# Reading a nanobody interface on a PqqD family protein

The target, a PqqD family protein from Bacteroidota: MKLRADLVLRTIGSDHMIVDPGQEMVDLSTVYTLNDTAAWLWEQLQGIDFTIASIVELLCQQYEVTEQQALADAETLIKDFEKQGLLEK

The starting binder, a 125-residue nanobody: QVQLVESGGGSVQAGGSLRLSCVASGDISSNYIMGWFRQAPGKEREGVAALLLSSGSTYYADSVKGRFTVSLDNAKNTVYLQMNSLKPEDTALYYCAAVELKGVVSFRRRDFDYWGQGTQVTVSA

Co-folded model of the target and the binder:
């Protein structure tokens, strides 16, 4: 899996945002907001080919979580990234 | 679980103002995003404004920038939409919506989990 290379994460204060330049309707619907964990993972994964196991390893190294919890969080996050169209095809 | 109840809709002439209220109850925390959406007859429901509870940051559709303001009264768990300089094109059913930011969300209707019943705004020429 790879994150879309044309997307740039911007952090303003405590807000983490991506604006999708490829959307035909440029408006509020083209803005994505990420929480702190998702934003950190975006920065770690940008430009690399990764798997669910890659995300699990990153989460376990950065946070105090079990491997089982990291797996559940990683699967949920990737489902959300796919749903939002943030992954390369 | 979250419950949302809108009020404040009505009829007004073009150039007029209305203030919508959205009372939120249930398990709402600071990692929620509150949104206002609207749906005109025969059109898709569209995002109007959003408020991030964590930062207080606000975001607006281009069609309403400078005319609409979203605000929060924490003491009453109430989100307001102040609508000024109303146009006939603003005629729609207005919905309050909420979603918890657990990873990534957009300000599209499909991302919001909780919805109010809607309140009608009618702007006559």
């Amino acid at each position: 899996m790879k994150l879309r290379a044309d997307l740039v994460l911007r952090t303003i204060g405590s807000d983490h945002m991506i604006v999708d330049p490829g959307q035909e309707m440029v408006d509020l619907s083209t803005v994505y907001t990420l929480n702190d964990t998702a934003a950190w993972l975006w920065e770690q994964l940008q430009g690399i080919d990764f798997t669910i196991a890659s995300i699990v390893e990153l989460l376990c190294q950065q946070y105090e979580v079990t491997e089982q919890q990291a797996l559940a969080d990683a699967e949920t996050l990737i489902k959300d990234f796919e749903k939002q169209g943030l992954l390369e095809k | 679980q979250v419950q949302l109840v809108e009020s404040g809709g009505g009829s007004v002439q073009a150039g007029g103002s209305l203030r919508l209220s959205c009372v939120a109850s249930g398990d709402i925390s600071s990692n929620y995003i509150m949104g206002w959406f609207r749906q005109a007859p025969g059109k898709e429901r569209e995002g109007v404004a959003a408020l991030l509870l964590s930062s207080g940051s606000t975001y607006y559709a281009d069609s309403v920038k400078g005319r609409f303001t979203v605000s929060l009264d924490n003491a009453k768990n109430t989100v307001y939409l102040q609508m000024n300089s109303l146009k006939p094109e603003d005629t729609a059913l207005y919905y309050c919506a909420a979603v918890e930011l657990k990873g990534v969300v957009s300000f599209r209707r499909r991302d919001f989990d909780y919805w109010g019943q809607g309140t009608q705004v009618t702007v006559s020429a």

The site spans the target's strands around D15, M17 and V31 to L34, and helical surfaces including L28, S29, D36 to A38 and D73 to Q84. At the start, the binder's CDR2 meets D15 and M17, while CDR3 makes backbone hydrogen bonds with target T33 and N35 and reaches the neighbouring helices. Numbering is sequential along each chain, not an antibody scheme.

All structures and effects here are expected from a prediction model and may not reflect real binding. Each step makes substitutions in the best binder so far, the incumbent, and is compared with it.

## The strands and the helix beside them

Could L52V with L101I boost binding to the target?

Prediction: No, it likely reduces binding. In CDR3, I101 keeps the leucine's contacts with target T33, L34 and N35. In CDR2, residue 52 goes from grazing target D15 and T33 to grazing only D15, and binder Y59 loses its hydrogen bond to D15. Shortening residue 52 may unsettle the loop, though neither substitution is isolated.

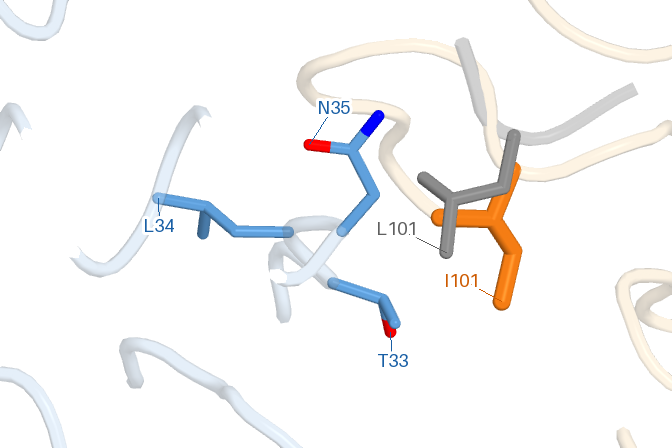
L101I beside target T33, L34 and N35, with the old side chain gray, the new one orange and target residues blue. Only one of the repeated predictions is pictured each time, with dashes for its possible hydrogen bonds; the text follows the consensus of the predictions, so the two can differ.

How do V104S and D111H affect recognition of the target?

Prediction: Recognition suffers badly, and the model cannot place the binder reliably. In CDR3, V104 had rested against target Y32, L34, D80 and F81, while D111 had a salt bridge to K83 and a hydrogen bond to Q84. Serine offers little to a largely hydrophobic patch, and histidine drops the negative charge; either could matter.

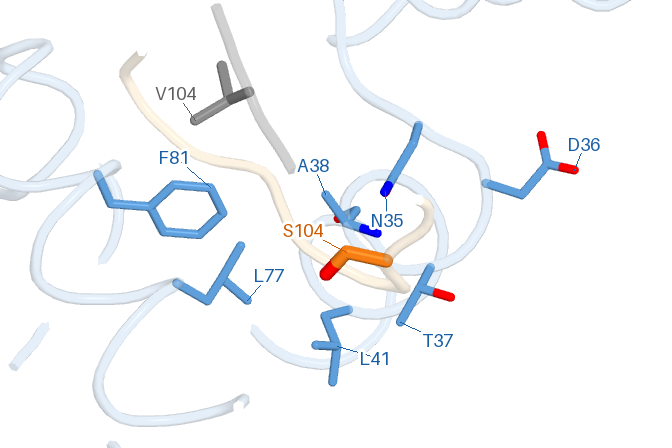
V104S laid onto the earlier pose, near target A38, L77 and F81.

Is the S54R, Y59F variant an upgrade or a downgrade?

Prediction: An upgrade, and the new incumbent. In CDR2, S54 had no steady contact, whereas arginine reaches target D36 and forms a salt bridge. F59 gives up the tyrosine's hydrogen bond to D15 but stays against M17. The new charge pair is the likelier source of the gain.

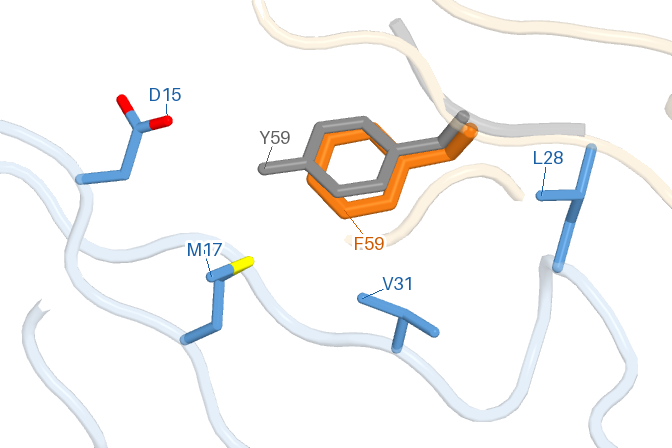
Y59F with target D15, M17, L28 and V31.

What happens to binding if we go with F59Y, L101N and R108L?

Prediction: Binding gets much weaker, with no dependable pose. Tyrosine at 59 was workable at the start, so suspicion falls on CDR3. Asparagine replaces a leucine that lay across target T33, L34 and N35, and leucine cannot reproduce R108's hydrogen bond to Q84.

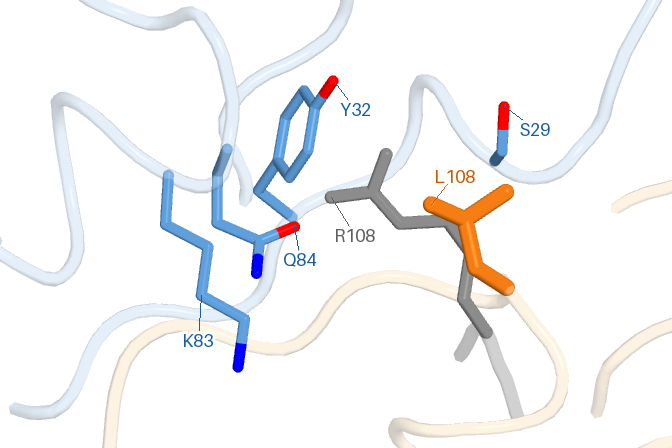
R108L with target S29, Y32, K83 and Q84.

## The surface around L28, V31 and M17

Are K102T and F107Y bad news for binding?

Prediction: Neither good nor bad, so the incumbent stays. In CDR3, K102 only brushed target N35 and D80, while T102 makes a backbone hydrogen bond to N35. Y107 keeps the ring against target L28 and V31 and adds contact and a hydrogen bond with T33. These additions bring no clear net benefit.

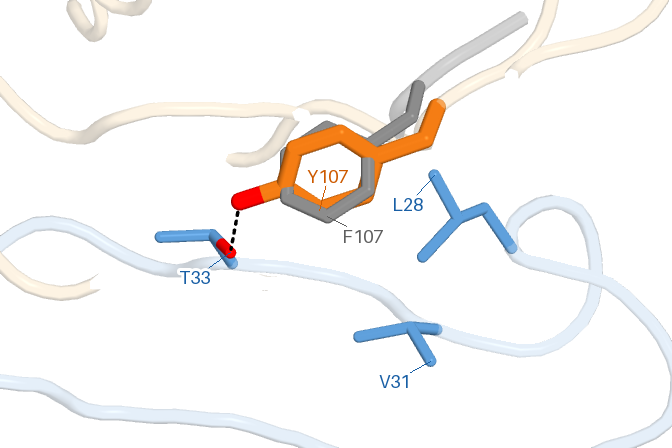
F107Y with target L28, V31 and T33.

Does the M34I, F59Y, F107L variant gain or lose affinity?

Prediction: It loses affinity. Binder residue 34, in CDR1, has no steady target contact either way. Y59 stays on target M17 without regaining its bond to D15. L107 still meets L28 and V31, and backbone hydrogen bonds appear from L107 to V31 and from binder V105 to T33. The contacts do not explain the decline.

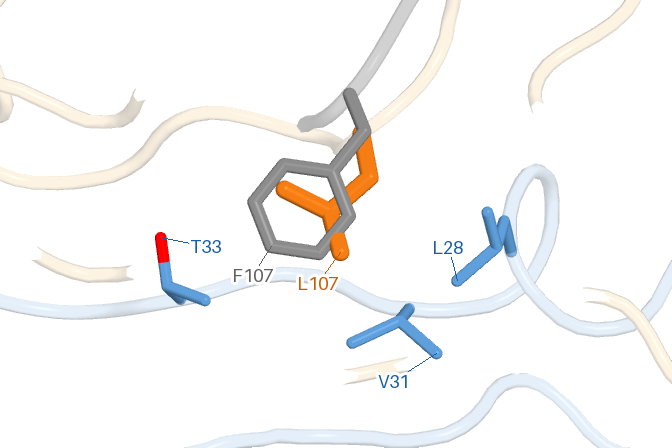
F107L with target L28, V31 and T33.

Could F59M with F107Y strengthen binding?

Prediction: No, it likely reduces binding sharply, and no convincing complex emerges. The two phenylalanines had covered target M17, L28 and V31. Y107 was tolerated alongside T102, so the flexible methionine, or this particular combination, may be the difficulty in this incumbent.

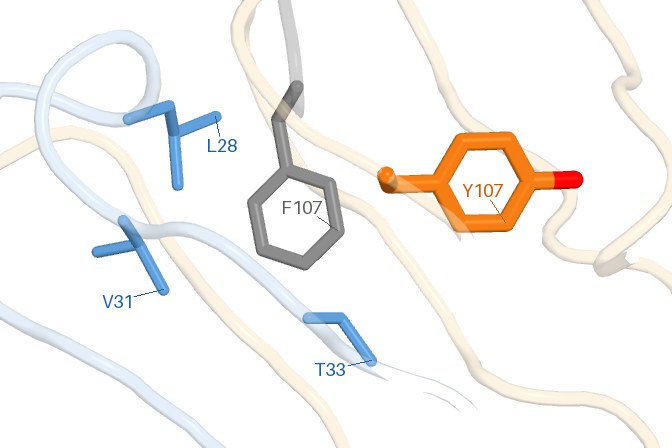
F107Y laid onto the earlier pose, with target L28, V31 and T33.

## The helical face from D73 to Q84

What do S55T and D111W do to recognition?

Prediction: Recognition suffers greatly, leaving the binder's position uncertain. Threonine adds a methyl group where CDR2's S55 hydrogen-bonded to target D15. Tryptophan puts a bulky neutral ring where D111 paired with target K83 and Q84. Both could disturb polar contacts, and their effects cannot be separated.

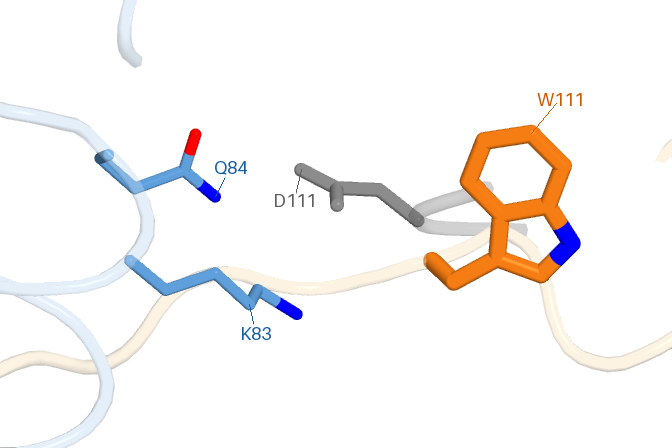
D111W laid onto the earlier pose, with target K83 and Q84.

Is the K102T, G103W variant an upgrade or a downgrade?

Prediction: An upgrade, and it becomes the incumbent. T102 again turns a glancing contact into a backbone hydrogen bond with target N35. W103 keeps the glycine's backbone bond to N35, while its ring spreads over target T37, A38, D73, T76, L77 and D80 and hydrogen-bonds to T76.

Since K102T was part of a neutral pair earlier, the tryptophan probably drives the gain by covering surface that glycine left bare. The gain comes even though binder R110 and D111 lose their bonds to target K83.

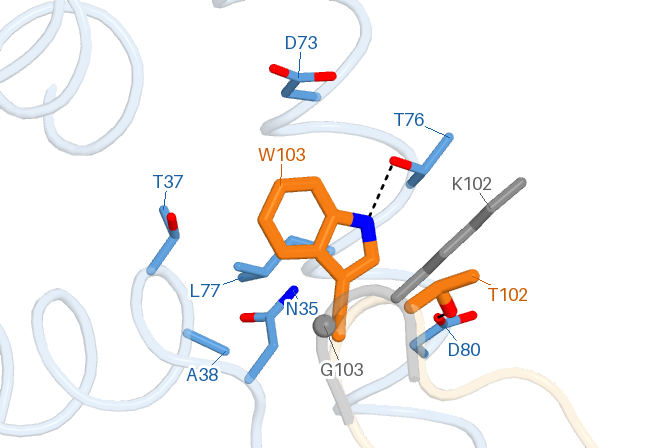
G103W and K102T with target N35, T37, A38, D73, T76, L77 and D80.

What happens to binding with S106P and R108K?

Prediction: It gets much weaker. P106 keeps the serine's contact with target Y32 and adds Q84, and binder D111 regains its salt bridge to K83. But K108, though still against target S29, loses the arginine's hydrogen bonds to Y32 and the S29 backbone. Charge alone may be insufficient here, or proline may strain CDR3.

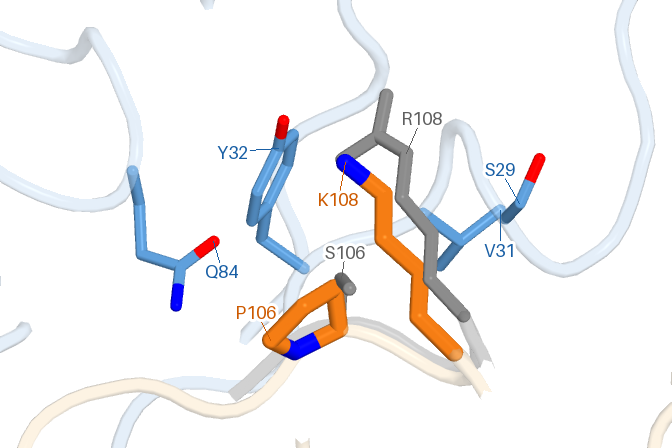
S106P and R108K with target S29, V31, Y32 and Q84.

## The strand edge and the CDR3 anchors

Are L53V, F59M and F107Y bad news for binding?

Prediction: No, they are good news, and all three pass into the incumbent. CDR2 residue 53 has no steady target contact before or after. M59 keeps target M17 and also reaches L28. Y107 adds contact and a hydrogen bond with target T33, which CDR1's I33 now touches too.

F59M and F107Y fared very badly together before. The difference is the presence of V53, T102 and W103, so their value seems to depend on context. Perhaps the tryptophan steadies the pose.

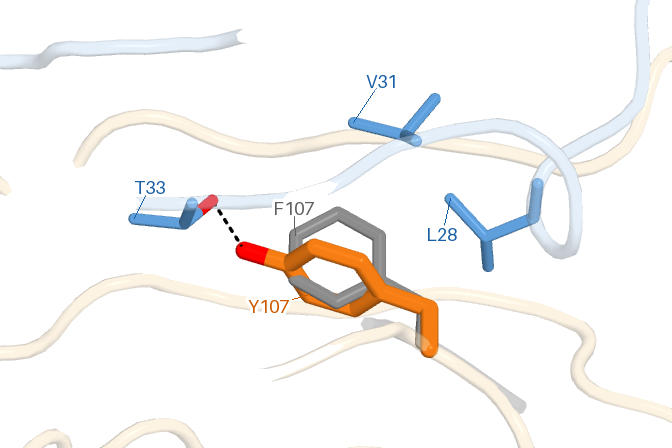
F107Y with target L28, V31 and T33.

Does the W103Y, Y107S variant gain or lose affinity?

Prediction: It loses a great deal. Y103 covers much of the tryptophan's surface, trading the hydrogen bond to target T76 for bonds to D73 and D80. S107 keeps only L28, giving up V31 and T33. Binder M59 picks up V31, but V104 leaves target Y32. Removing the ring at 107 looks the more damaging change.

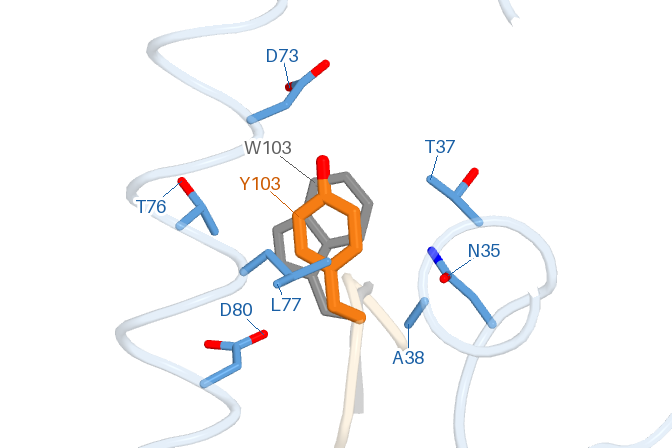
W103Y with target N35, T37, A38, D73, T76, L77 and D80.

Could S57R with V104H boost binding?

Prediction: No, it likely reduces binding severely. In CDR2, R57 turns a hydrogen bond with target D15 into a salt bridge and touches I12 and M17. H104, however, keeps only L34, D80 and Q84, losing the valine's contacts with target Y32, F81 and L86. Binder W103 parts from T76, and binder D62 sits near the like-charged target D27. A polar ring probably fits the valine's pocket poorly.

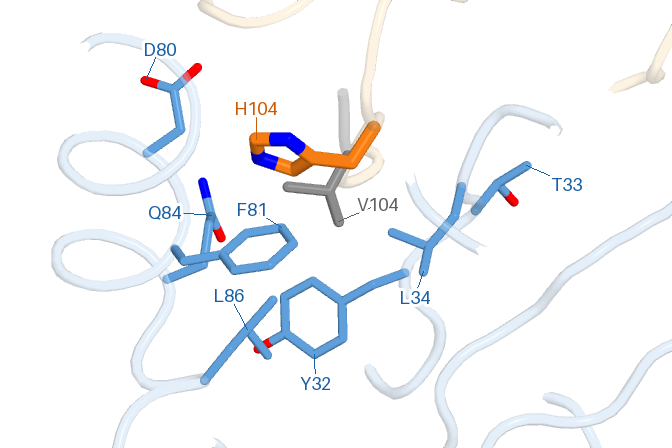
V104H with target Y32, L34, D80, F81, Q84 and L86.

How do R54D, V104I and Y107L change recognition?

Prediction: Recognition suffers heavily. D54 loses the arginine's salt bridge to target D36 and its hydrogen bond to the S14 backbone. I104 keeps the valine's contacts except Q84. L107 gains a backbone bond to target V31 but loses T33, and binder M59 leaves L28. Reversing the charge beside an acidic surface is a plausible main cost.

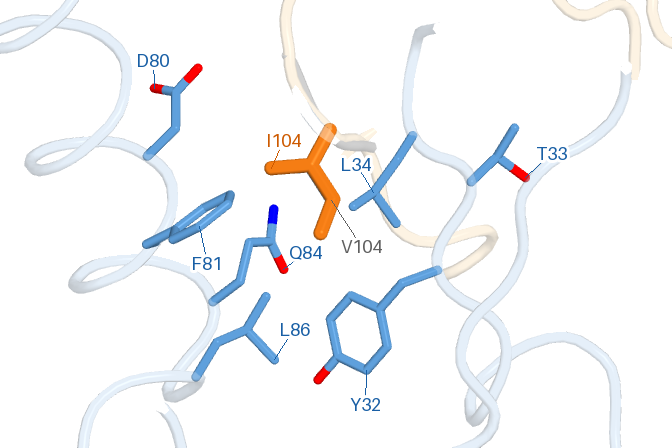
V104I with target Y32, L34, D80, F81, Q84 and L86.

## The acidic patch and the groove near T76

Is the R54Y, W103K variant an upgrade or a downgrade?

Prediction: A steep downgrade, with no trustworthy pose. Tyrosine cannot form R54's salt bridge with target D36. Lysine might complement target D73 or D80, but it lacks the broad ring that covered A38, T76 and L77. Either loss could contribute.

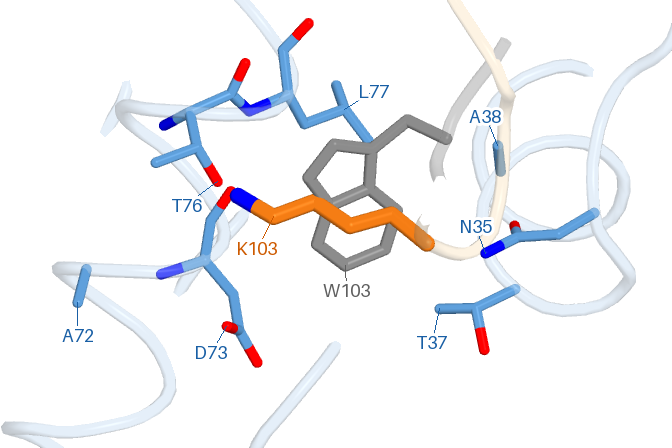
W103K laid onto the earlier pose, with target T37, A38, D73, T76 and L77.

What happens to binding if we choose I33R and L52G?

Prediction: It weakens greatly. Binder R33 only skims target T33, where isoleucine sat snugly, and G52 loses the leucine's contact with D15. Binder R54 and S55 lose hydrogen bonds to target S14 and D15, and L101 leaves L34, although T102 gains a bond to D80. The two hydrophobic side chains may help hold the neighbouring loops in place.

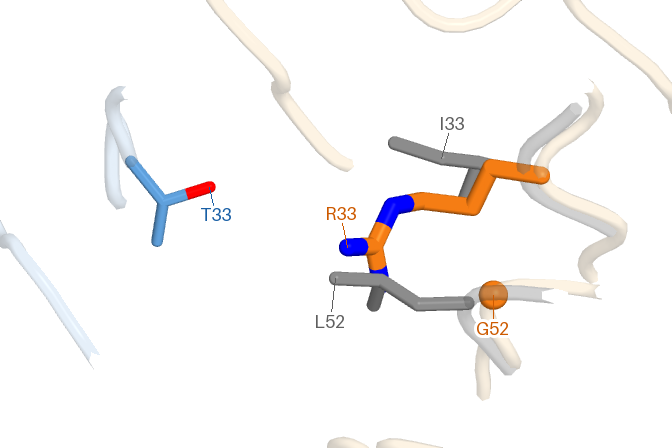
I33R and L52G with target T33, the old binder laid onto the new pose.

Are R54S and W103S bad news for binding?

Prediction: Yes, very bad news, and the model finds no settled placement. Serine is too short to replace either R54's reach to target D36 or W103's coverage of the helices. Earlier designs docked with small residues at both positions, so the incumbent's other substitutions may rely on these larger ones.

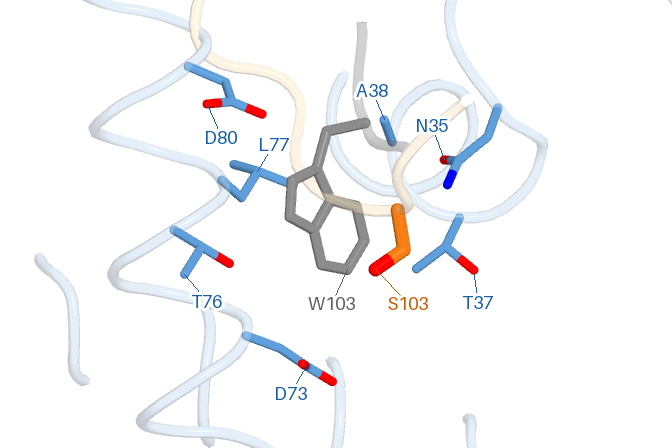
W103S laid onto the earlier pose, with target T37, A38, D73, T76 and L77.

Does the L52D, R54H, S55R variant gain or lose affinity?

Prediction: It loses much of its affinity. H54 makes no steady contact, and R55 takes over the bonds to target S14 and D36 while abandoning D15. D52 puts a negative charge beside D15, where leucine had rested. Binder I33, L101 and V104 also shed contacts. Relocating the salt bridge apparently cannot offset the repulsion and lost packing.

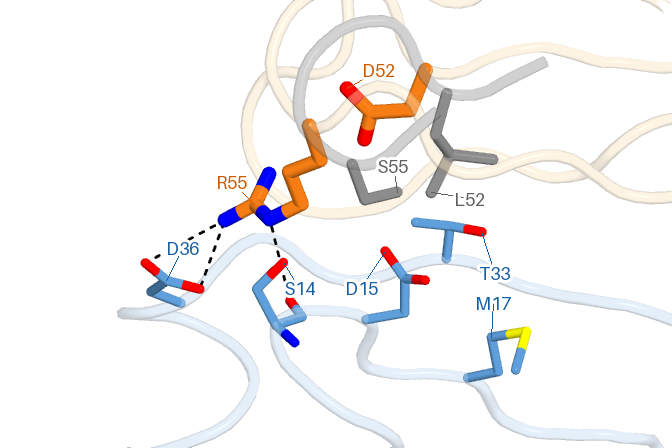
S55R and L52D with target S14, D15, M17, T33 and D36.

Could L52K, L101I and S106F boost binding?

Prediction: No, binding likely falls steeply, and the pose becomes unreliable. Lysine might seem suited to target D15, but it replaces L52's hydrophobic contact. Phenylalanine may crowd Y32, where S106 fitted. I101 kept its contacts with T33, L34 and N35 earlier, making it a less obvious suspect.

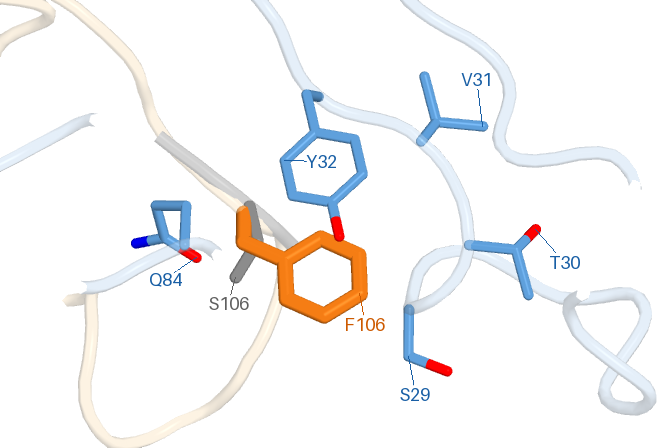
S106F with target S29, T30, V31, Y32 and Q84.

## What this target wants

The best design overall carries L53V, S54R, Y59M, K102T, G103W and F107Y. It is predicted to bind far better than the start, with a confidently modelled interface.

Its sequence: QVQLVESGGGSVQAGGSLRLSCVASGDISSNYIMGWFRQAPGKEREGVAALLVRSGSTMYADSVKGRFTVSLDNAKNTVYLQMNSLKPEDTALYYCAAVELTWVVSYRRRDFDYWGQGTQVTVSA

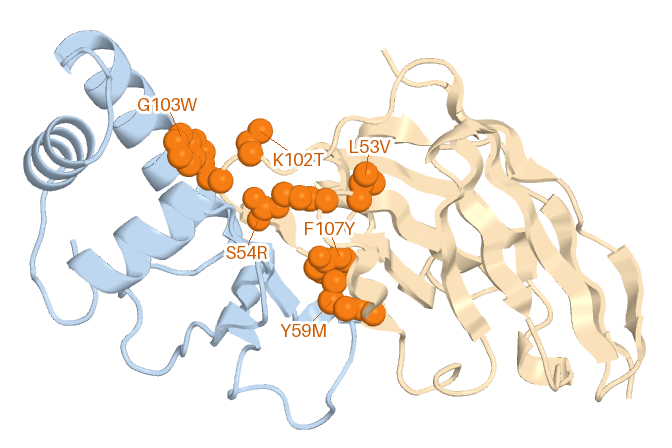
The final complex, with the target pale blue, the binder pale orange and side chains that differ from the start as orange spheres.

The predictions favor a CDR3 whose backbone hydrogen-bonds to target N35 and T33 through binder positions 102, 103 and 105. Around that frame, they favor tryptophan at 103 across the helices, a compact hydrophobic valine at 104 against target L34 and F81, and an aromatic ring at 107 over L28 and V31. Leucine at 101 and a small serine at 106 complete the packing, while R108 and D111 supply hydrogen bonds to target Y32 and Q84.

In CDR2, they favor arginine at 54 for target D36, serines at 55 and 57 for D15, and leucine at 52, with CDR1's isoleucine at 33 against target T33. Position 59 covers target M17, with methionine favored only in the later setting of V53, T102 and W103.

The changes to avoid, as modelled, are polar residues at 104, smaller side chains at 103 or 107, replacements for R108 or D111, and acidic residues facing target D15 or D36. Because every substitution came with others, these preferences are inferences, and an extra hydrogen bond or salt bridge does not by itself ensure a better prediction.